An antibody Fv on a nuclear transport factor 2 family protein: a residue-by-residue case study

The target was a nuclear transport factor 2 family protein from a Trueperaceae bacterium, and the sequence shown may be only one domain of it.

Target sequence: MNDGDTNDIDSARRDRRTRAVRRYFDACNAASRSIFAEVLRADCVHYFPPNAGGPYRSRDAIADLWIGFVRAVGSSWTIDRLVCDGVQAVVEWTHFKPDAGEHIRGSEWYEFDDDDMIVGIWAHYASARDVERPANQLEGFPYEEQGYPSAPPPLDDAALASRREATGRA

The binder was an antibody Fv, made of a heavy chain (H:) and a light chain (L:), each numbered sequentially from its first residue.

Starting design, the first reference: VH: EVKLVESGGGLVQPGGSLSLSCAASGFTFSSYWMTWVRQPPGKALEWLALIRDAFNGYTTEYSASVKGRFTISRDNSQSILYLQMNALRAEDSATYYCTRNWFGGYYMDYWGQGTTLTVSS VL: DIQMTQSPASLSVSVGETVTITCRATKNIKRLLAWYQQKQGRSPQLLVYAADFLEDGVPSRFSGSGSGTQFSLRINSLQSEDFGNYYCQHYSKKGYTFGGGTKLEIK

Folding the sequences together gives this model.
């Protein structure tokens, strides 16, 4: 089993875990507890930088946080880069807060259990928080020229429908 | 259960000073923005000052009506919010409320019961 | 500077009636608006945030609406416990502005 079968098994696990992370962002954007339940283990822990709140020690607490931001400021999220080696994943993300006229960029590490459920999320912000700036991101990096979004992309119809049910807004 | 309890109100002469405090419990105090709001007898609510969370470096903002006279501060080890009020005037007579903001700032989701300041000769 | 103009300043109504209170901002504030209820002799309590979301525990007879510069709070089938003062508020990361308030009185 040191041939193409082993490589196919490794690639399949990598693909499933990549899809789990993409689906986690779908859950955030749809404000959908049922989608969170597809990808987060019930005892999943989400860690944040010092003084940024948390940790959030359950799937329900994580869902409450993100659904709260969708309600409060119309939040949406993008995956700007994703790397997965089949064991762990890393995302570079943007959190748009359109009602507040701002966005925050950062990265997250993901760990999985043997059923490919997310069990741990570690957030790393690209900069210190500065309320005077509309974007909290790396200094001097040419985001737009490098293909990063500067405004939230449209959500698909399924996400908009789910978000309207959960929040009463588009 | 989130709880906010103000204290330190009383009677003060014009030009005097007074410090209010607000004891907070039931939440991770340093992770939330806190504010002071006042209400003169029979009048509308007026926002006075905010102090941000640890992530935002505990920075402050003041309304024009109190900037330079009032100072908001916090003791995160004891979970106490303060308002130092100097150069008090008759128009500062009001009930003063301590409030917590929803996570990351924004609207005021919890209010204390208030403490009353009277500035009178 | 954003100013919030709230109307009416007072309103006398009977239990069971439907009431609408309005709030106008001098600039587009999107949906960054809250409504607070203050019963006689009590501290304010949050009713509505982000223009149209009810805070947990608020009866469904309350509803908020609007965006931009025009906002409303509606109370269907008014109850005796609903009398008191109502305040709209613009919230931002640098400060807050309350409306002048609406006193809701029993007729």
């Amino acid at each position: 089993m040191n041939d193409g079968d082993t490589n196919d098994i490794d690639s399949a696990r990598r693909d499933r875990r990549t899809r789990a992370v993409r689906r986690y962002f779908d859950a955030c954007n749809a404000a959908s507890r049922s989608i969170f339940a597809e990808v987060l283990r019930a005892d999943c822990v989400h860690y944040f930088p010092p003084n940024a709140g948390g940790p959030y020690r359950s799937r329900d607490a994580i869902a409450d946080l993100w659904i709260g931001f969708v309600r409060a400021v119309g939040s949406s999220w993008t995956i700007d880069r994703l790397v997965c080696d089949g064991v762990q994943a890393v995302v570079e993300w943007t959190h748009f807060k359109p009602d507040a006229g701002e966005h925050i960029r950062g990265s997250e590490w993901y760990e999985f259990d043997d059923d490919d459920m997310i069990v741990g999320i570690w957030a790393h912000y690209a900069s210190a928080r500065d309320v005077e700036r509309p974007a909290n991101q790396l200094e001097g990096f040419p985001y737009e020229e490098q293909g990063y979004p500067s405004a939230p992309p449209p959500l698909d119809d399924a996400a908009l429908a789910s978000r309207r049910e959960a929040t009463g807004r588009a | 259960e989130v709880k906010l309890v103000e204290s330190g109100g009383g009677l003060v002469q014009p030009g005097g000073s007074l410090s209010l405090s607000c004891a907070a419990s039931g939440f991770t105090f340093s992770s939330y923005w806190m504010t002071w709001v006042r209400q003169p007898p029979g009048k509308a609510l007026e926002w006075l000052a905010l102090i941000r969370d640890a992530f935002n470096g505990y920075t402050t903002e003041y309304s024009a009506s109190v900037k330079g006279r009032f100072t908001i501060s916090r003791d995160n080890s004891q979970s106490i919010l303060y308002l130092q009020m100097n150069a008090l005037r008759a128009e500062d007579s009001a009930t003063y409320y301590c409030t917590r903001n929803w996570f990351g700032g924004y609207y005021m989701d919890y209010w204390g019961q208030g403490t009353t300041l009277t500035v009178s000769s | 500077d954003i100013q919030m103009t709230q109307s009416p300043a007072s309103l006398s109504v009977s239990v069971g009636e439907t009431v609408t209170i309005t709030c106008r901002a001098t600039k587009n504030i999107k949906r960054l608006l809250a409504w607070y209820q203050q019963k006689q002799g009590r501290s304010p309590q949050l009713l509505v945030y982000a223009a149209d979301f009810l805070e947990d525990g608020v009866p469904s007879r309350f509803s908020g609406s609007g965006s931009g510069t025009q906002f409303s709070l509606r109370i269907n089938s008014l109850q005796s416990e609903d009398f008191g003062n109502y305040y709209c508020q613009h919230y931002s990361k640098k400060g807050y502005t309350f409306g002048g308030g609406t006193k809701l009185e029993i007729k």

Every structure here was modelled, and every effect on binding was predicted from those modelled interfaces; nothing was measured.

The site was a mixed surface. Target residues L65, G68, F69, A72 and V73 formed a greasy helical patch. Beside it lay a loop around N51 and a strand and loop running through R129, V131 and E132. Charge was scattered around the edges, positive at R71, K97, R129 and R169 and negative at D99, E102 and E132. In the starting model, H:W102 and H:F103 lay on the helical patch, H:F55 sat by N51, A52, Y125 and R129, and H:R52 rested on V131. The light chain covered the D99, R71 and R169 side and reached E132 through L:K94.

The first variant combined S to G at position H:31 with F to R at position L:53. H:S31, in CDR-H1, made only a marginal contact with target G53, while L:F53, in CDR-L2, lay against R71, T167 and R169. The variant showed much poorer predicted binding, and the reference was kept. The model gave no reliable placement for either new residue, so their contacts cannot be read. An R at L:53 would bring positive charge towards R71 and R169, which may have contributed, but the two swaps were not separated.

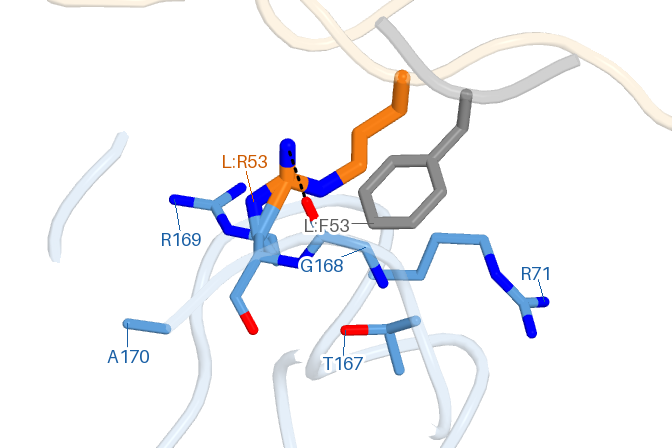
Close-up of F to R at position L:53, with the old side chain in gray, the new one in orange and target residues, including R71, T167 and R169, in blue. Only one of the repeated predictions is pictured each time, with dashes for its possible hydrogen bonds; some don't hold up in repeat predictions, and the text doesn't count them.

Next came R to S at position L:31 with K to N at position L:94. L:R31, in CDR-L1, lay along target R169 despite the like charge, and L:K94, in CDR-L3, formed a salt bridge with E132. With both swaps in place, predicted binding fell sharply, and the reference stayed as it was. Again the model offered no trustworthy position for the new side chains. Both replacements are shorter and uncharged, so reach and charge were lost together, and the result does not show which position mattered.

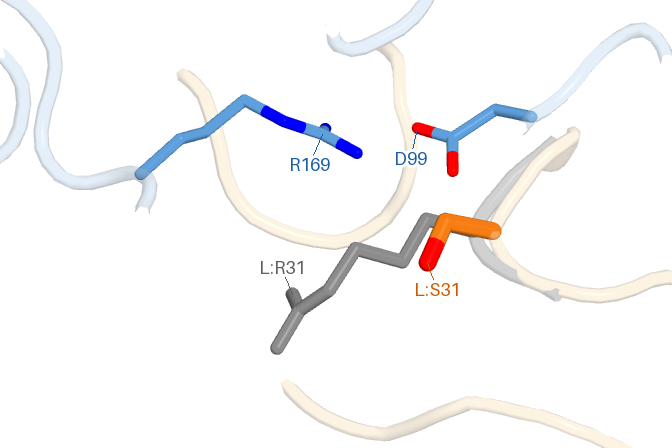
Close-up of R to S at position L:31, with target residues D99 and R169.

The following variant carried N to Y at position H:56. The N, in CDR-H2, packed against target R129. The mutation was predicted to boost affinity for the target, a plain gain, and Y56 was carried into the reference. The new side chain covered V131 as well as R129, probably because its larger aromatic ring offers more surface. Elsewhere, H:S30 gained a hydrogen bond to N51, H:S31 packed on N51, and H:Y106 gained a hydrogen bond to E102. L:K93 lost its hydrogen bond to the backbone of V131.

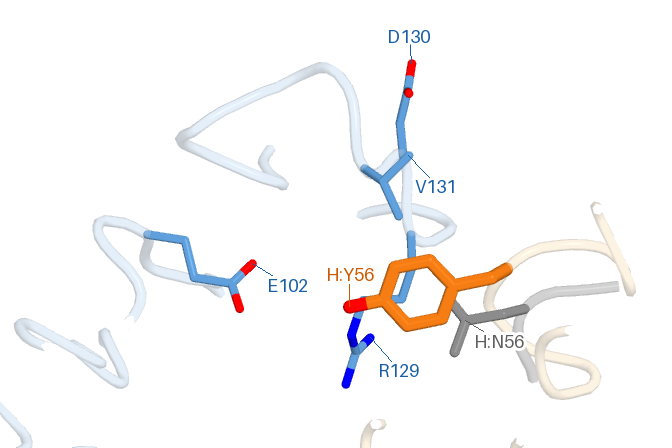
Close-up of N to Y at position H:56, with target residues E102, R129, D130 and V131.

W to Y at position H:102 was then tried. This W, in CDR-H3, lay across G68, F69 and A72 of the helical patch. Relative to the reference, the swap made the predicted interaction with the target plainly weaker, so W102 was retained. Y102 kept its contact with A72 but lost those with G68 and F69, and neighbouring H:F103 no longer packed on L65. The likely reason is size: Y is smaller and more polar than W, and so covers less of a greasy surface.

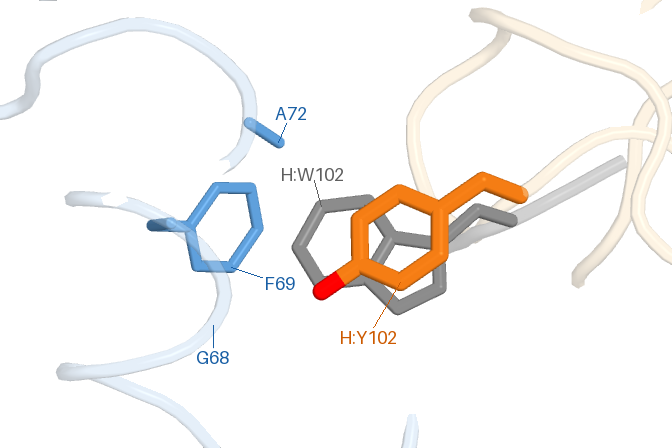
Close-up of W to Y at position H:102, with target residues G68, F69 and A72.

Two heavy-chain swaps came next, D to N at position H:53 in CDR-H2 and G to E at position H:104 in CDR-H3. Neither original residue had a steady contact with the target. Per the model, the pair probably boosted affinity for the target, a plain improvement, and both swaps entered the reference. E104 packed on F69 and formed salt bridges with K97 and R129, while N53 only grazed N51. H:F103 gave up its contacts with A52 and G53, and H:Y106 its hydrogen bond to E102. A negative charge facing two positive ones is the likeliest source of the gain, though the swaps were not tested apart.

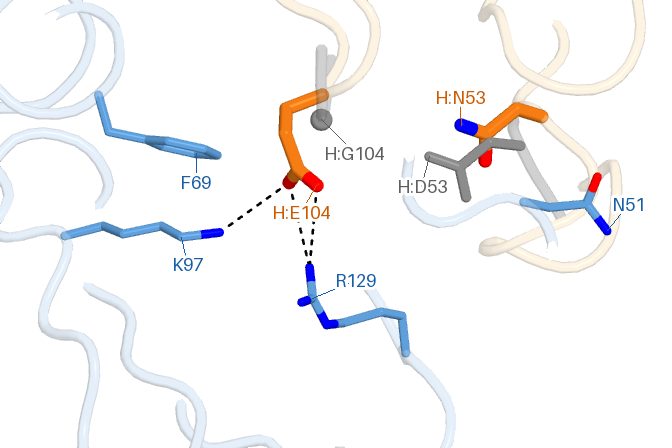
Close-up of G to E at position H:104 and D to N at position H:53, with target residues N51, F69, K97 and R129.

On the light chain, D to Y at position L:52 was examined. The D, in CDR-L2, made a salt bridge with target R169. Following the swap, the binder was predicted to bind about as strongly as before, and D52 stayed in the reference. Y52 made only slight contact with R169. Meanwhile L:R31 formed a salt bridge with D99 and a hydrogen bond to the backbone of R71, and these may have offset the lost charge pair.

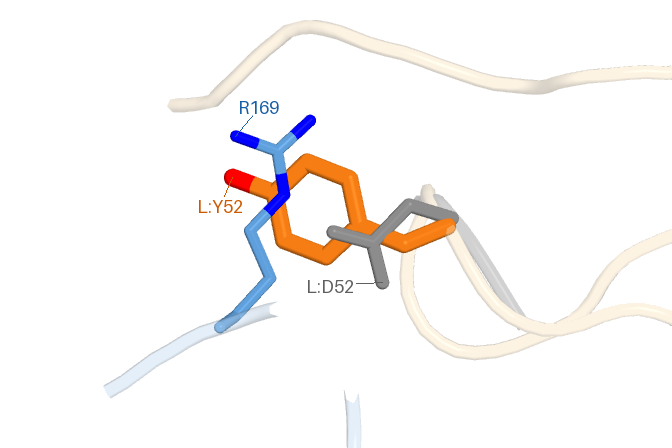
Close-up of D to Y at position L:52, with target residue R169.

The next variant joined R to N at position L:31 with K to R at position L:93. In the reference, L:R31 packed on R169. L:K93, in CDR-L3, packed on E102 and V131 and paired with the charge of E102, though K97 and R129 were also near. The variant showed plainly poorer predicted binding, and the reference was unchanged. N31 made a hydrogen bond to D99, and R93 kept both the salt bridge to E102 and the packing on V131. L:K30 lost its hydrogen bond to the backbone of P98, and L:A50 its contact with A72. Those losses may have contributed, but the direct contacts do not explain the result.

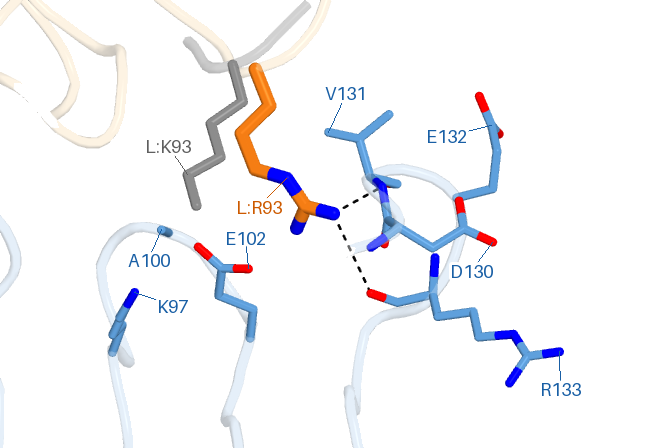
Close-up of K to R at position L:93, with target residues that include K97, E102, V131 and E132.

F to I at position H:55 followed. This F, in CDR-H2, packed on N51, A52, Y125 and R129. With I in place, predicted binding stayed about level, and F55 remained. I55 still touched A52, Y125 and R129, losing only N51. Both side chains are bulky and hydrophobic, which probably explains the tolerance.

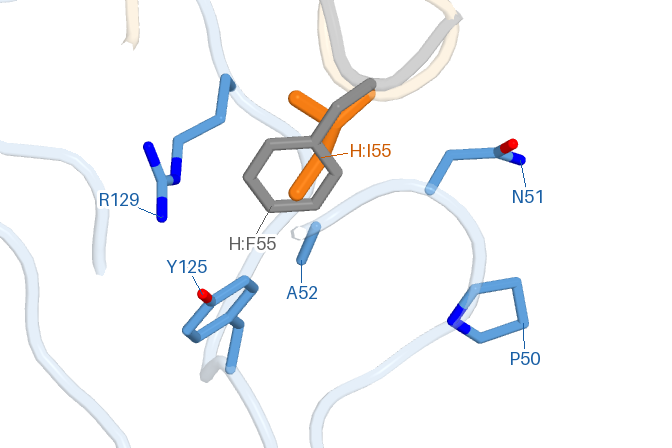
Close-up of F to I at position H:55, with target residues P50, N51, A52, Y125 and R129.

Y to L at position H:56 was then paired with E to V at position H:104. In the reference, Y56 packed on R129 and hydrogen-bonded to it, and E104 packed on F69 and held its salt bridges with K97 and R129. The paired mutation was predicted to compromise affinity for the target severely, and it was not adopted. L56 still packed on R129 and V131, and V104 on F69, but the polar and charged links were gone. Greasy contact alone was probably a poor match for the positive charge of K97 and R129, although the two swaps cannot be weighed separately.

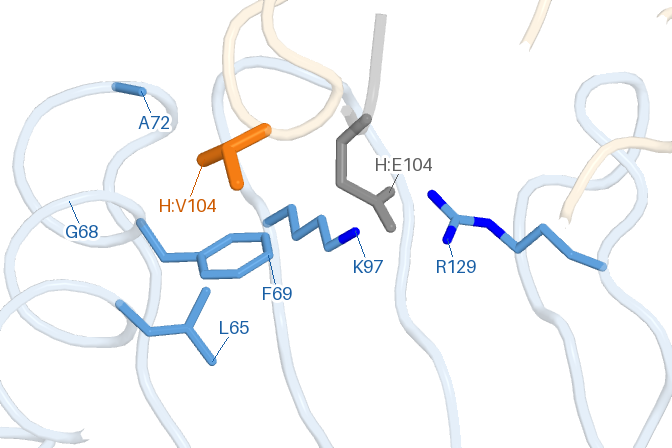
Close-up of E to V at position H:104, with target residues that include F69, K97 and R129.

Another pair set R to F at position H:52 alongside R to N at position L:31. H:R52, in CDR-H2, packed on V131, and L:R31 lay by R169. Relative to the reference, the pair made the predicted interaction far weaker, and both R residues were kept. F52 still packed on V131, and N31 again hydrogen-bonded to D99. The listed contacts therefore do not account for so large a loss.

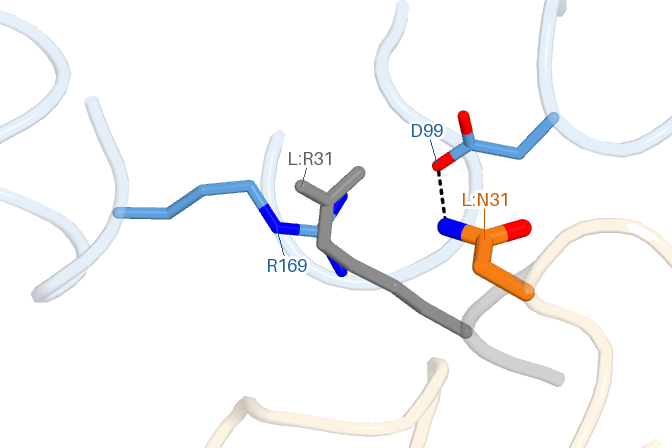
Close-up of R to N at position L:31, with target residues D99 and R169.

Position H:52 was also changed on its own, from R to K. The contact at stake was again the packing of R52 on V131. Per the model, the swap probably lowered affinity for the target by a large margin, and R52 stayed. No dependable placement of K52 emerged, so its contacts are unknown. Since K is also positively charged, charge alone is evidently not enough here; the larger head group of R may matter.

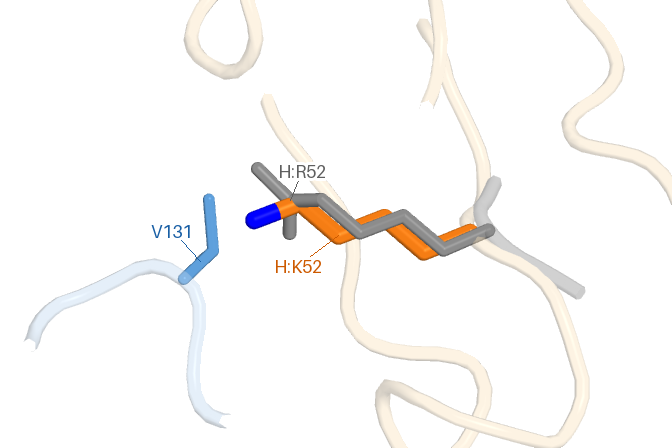
Close-up of R to K at position H:52, with the variant laid onto the earlier design's pose beside target residue V131.

A to T at position H:54 was combined with L to A at position L:32. H:A54 packed on N51, and L:L32 on D99. Following these swaps, the binder was predicted to bind about as strongly as before, and the reference was left alone. T54 kept its contact with N51, while A32 lost touch with the target. A greasy L beside a charged D was probably worth little, and L:R31 now formed a salt bridge with D99.

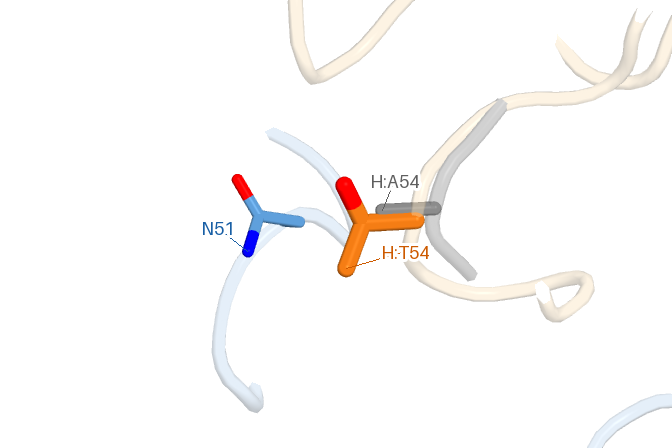
Close-up of A to T at position H:54, with target residue N51.

Y to G at position H:58, in CDR-H2, involved a residue with no steady contact to the target. The variant showed better predicted binding, a plain gain, and G58 joined the reference. G58 made no contact either. L:R31 gained a salt bridge with D99, but the same link had appeared in variants that were no better, so the contacts leave the improvement largely unexplained.

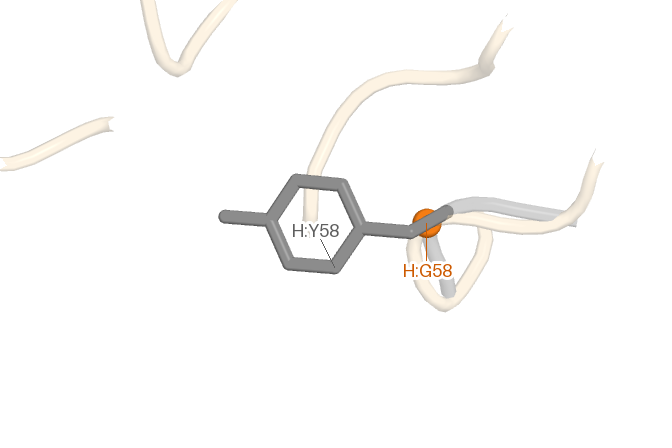
Close-up of Y to G at position H:58, where no target residue is close enough to be drawn.

In CDR-H3, Y to P was tried at position H:106. The Y packed on V73 and hydrogen-bonded to E102. With P in place, predicted binding stayed about level, and Y106 was retained. P106 made only slight contact with V73 and had no hydrogen bond to E102, which suggests that those contacts added little overall.

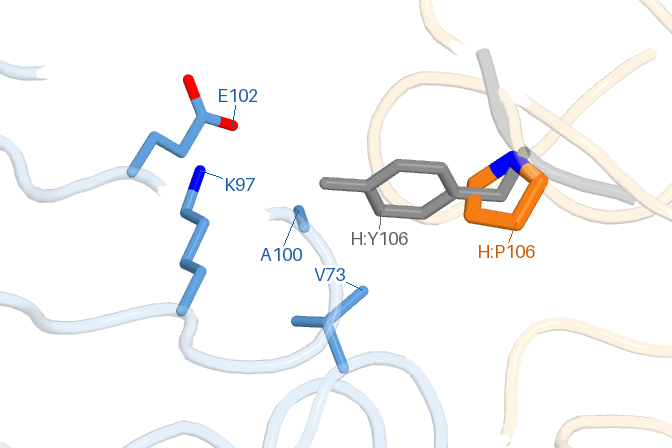
Close-up of Y to P at position H:106, with target residues V73, K97, A100 and E102.

K to P at position L:94 removed the residue that formed a salt bridge with E132. The mutation was predicted largely to spare affinity for the target, and K94 remained. P94 made no steady contact. H:E61 also no longer sat close to the like charge of E132, which may have balanced the lost salt bridge.

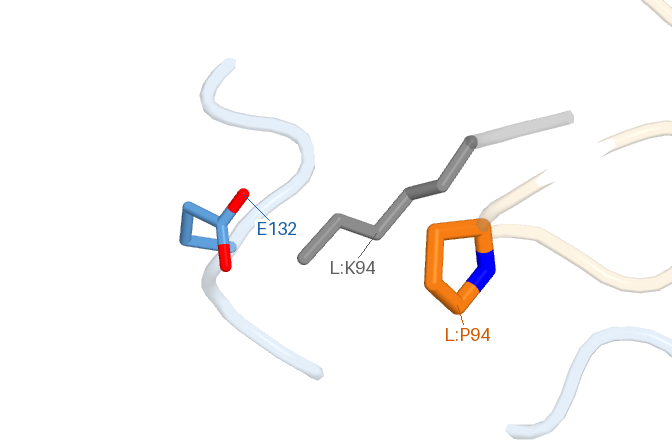
Close-up of K to P at position L:94, with target residue E132.

The best design overall was therefore the Y to G variant at position H:58, which also carried Y56, N53 and E104 on the heavy chain. It was predicted to bind far better than the starting design.

Final design: VH: EVKLVESGGGLVQPGGSLSLSCAASGFTFSSYWMTWVRQPPGKALEWLALIRNAFYGGTTEYSASVKGRFTISRDNSQSILYLQMNALRAEDSATYYCTRNWFEGYYMDYWGQGTTLTVSS VL: DIQMTQSPASLSVSVGETVTITCRATKNIKRLLAWYQQKQGRSPQLLVYAADFLEDGVPSRFSGSGSGTQFSLRINSLQSEDFGNYYCQHYSKKGYTFGGGTKLEIK

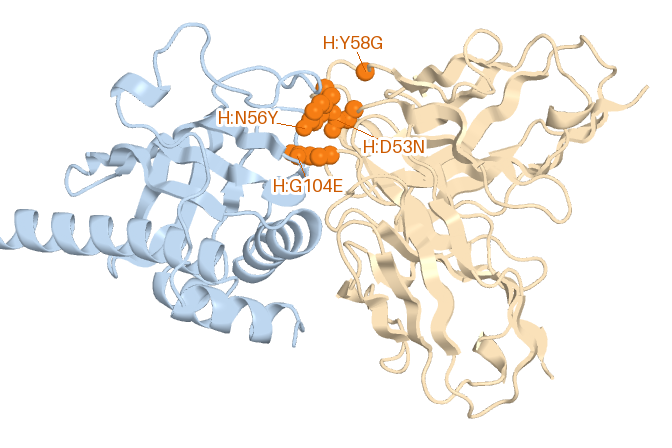
The whole final complex, with the target in pale blue, the binder in pale orange and the side chains that differ from the start shown as orange spheres.

For this target, the predictions favor a heavy chain that does most of the work. Position H:102 wants a large aromatic side chain, W rather than Y, over G68, F69 and A72. Position H:52 wants R beside V131; K alone was much poorer, and F was too, though alongside another swap. At H:56, Y was favored over N near R129 and V131. An acidic side chain at H:104 suits K97 and R129, with the reservation that E104 arrived and was removed only alongside other swaps. H:55 needs hydrophobic bulk, which F or I can supply, and G is favored at H:58 for reasons the contacts do not reveal.

On the light chain, keeping R at L:31 is the cautious choice: S and N appeared only in poorer variants, but always with a second swap. F at L:53 deserves the same caution, and added positive charge near R71 and R169 is best avoided. Positions L:52, L:94 and H:106 look more forgiving, since losing their polar or charged contacts changed little in the predictions. A salt bridge or hydrogen bond in a model is thus not proof of a contribution, and each is best judged by what happens when it is removed.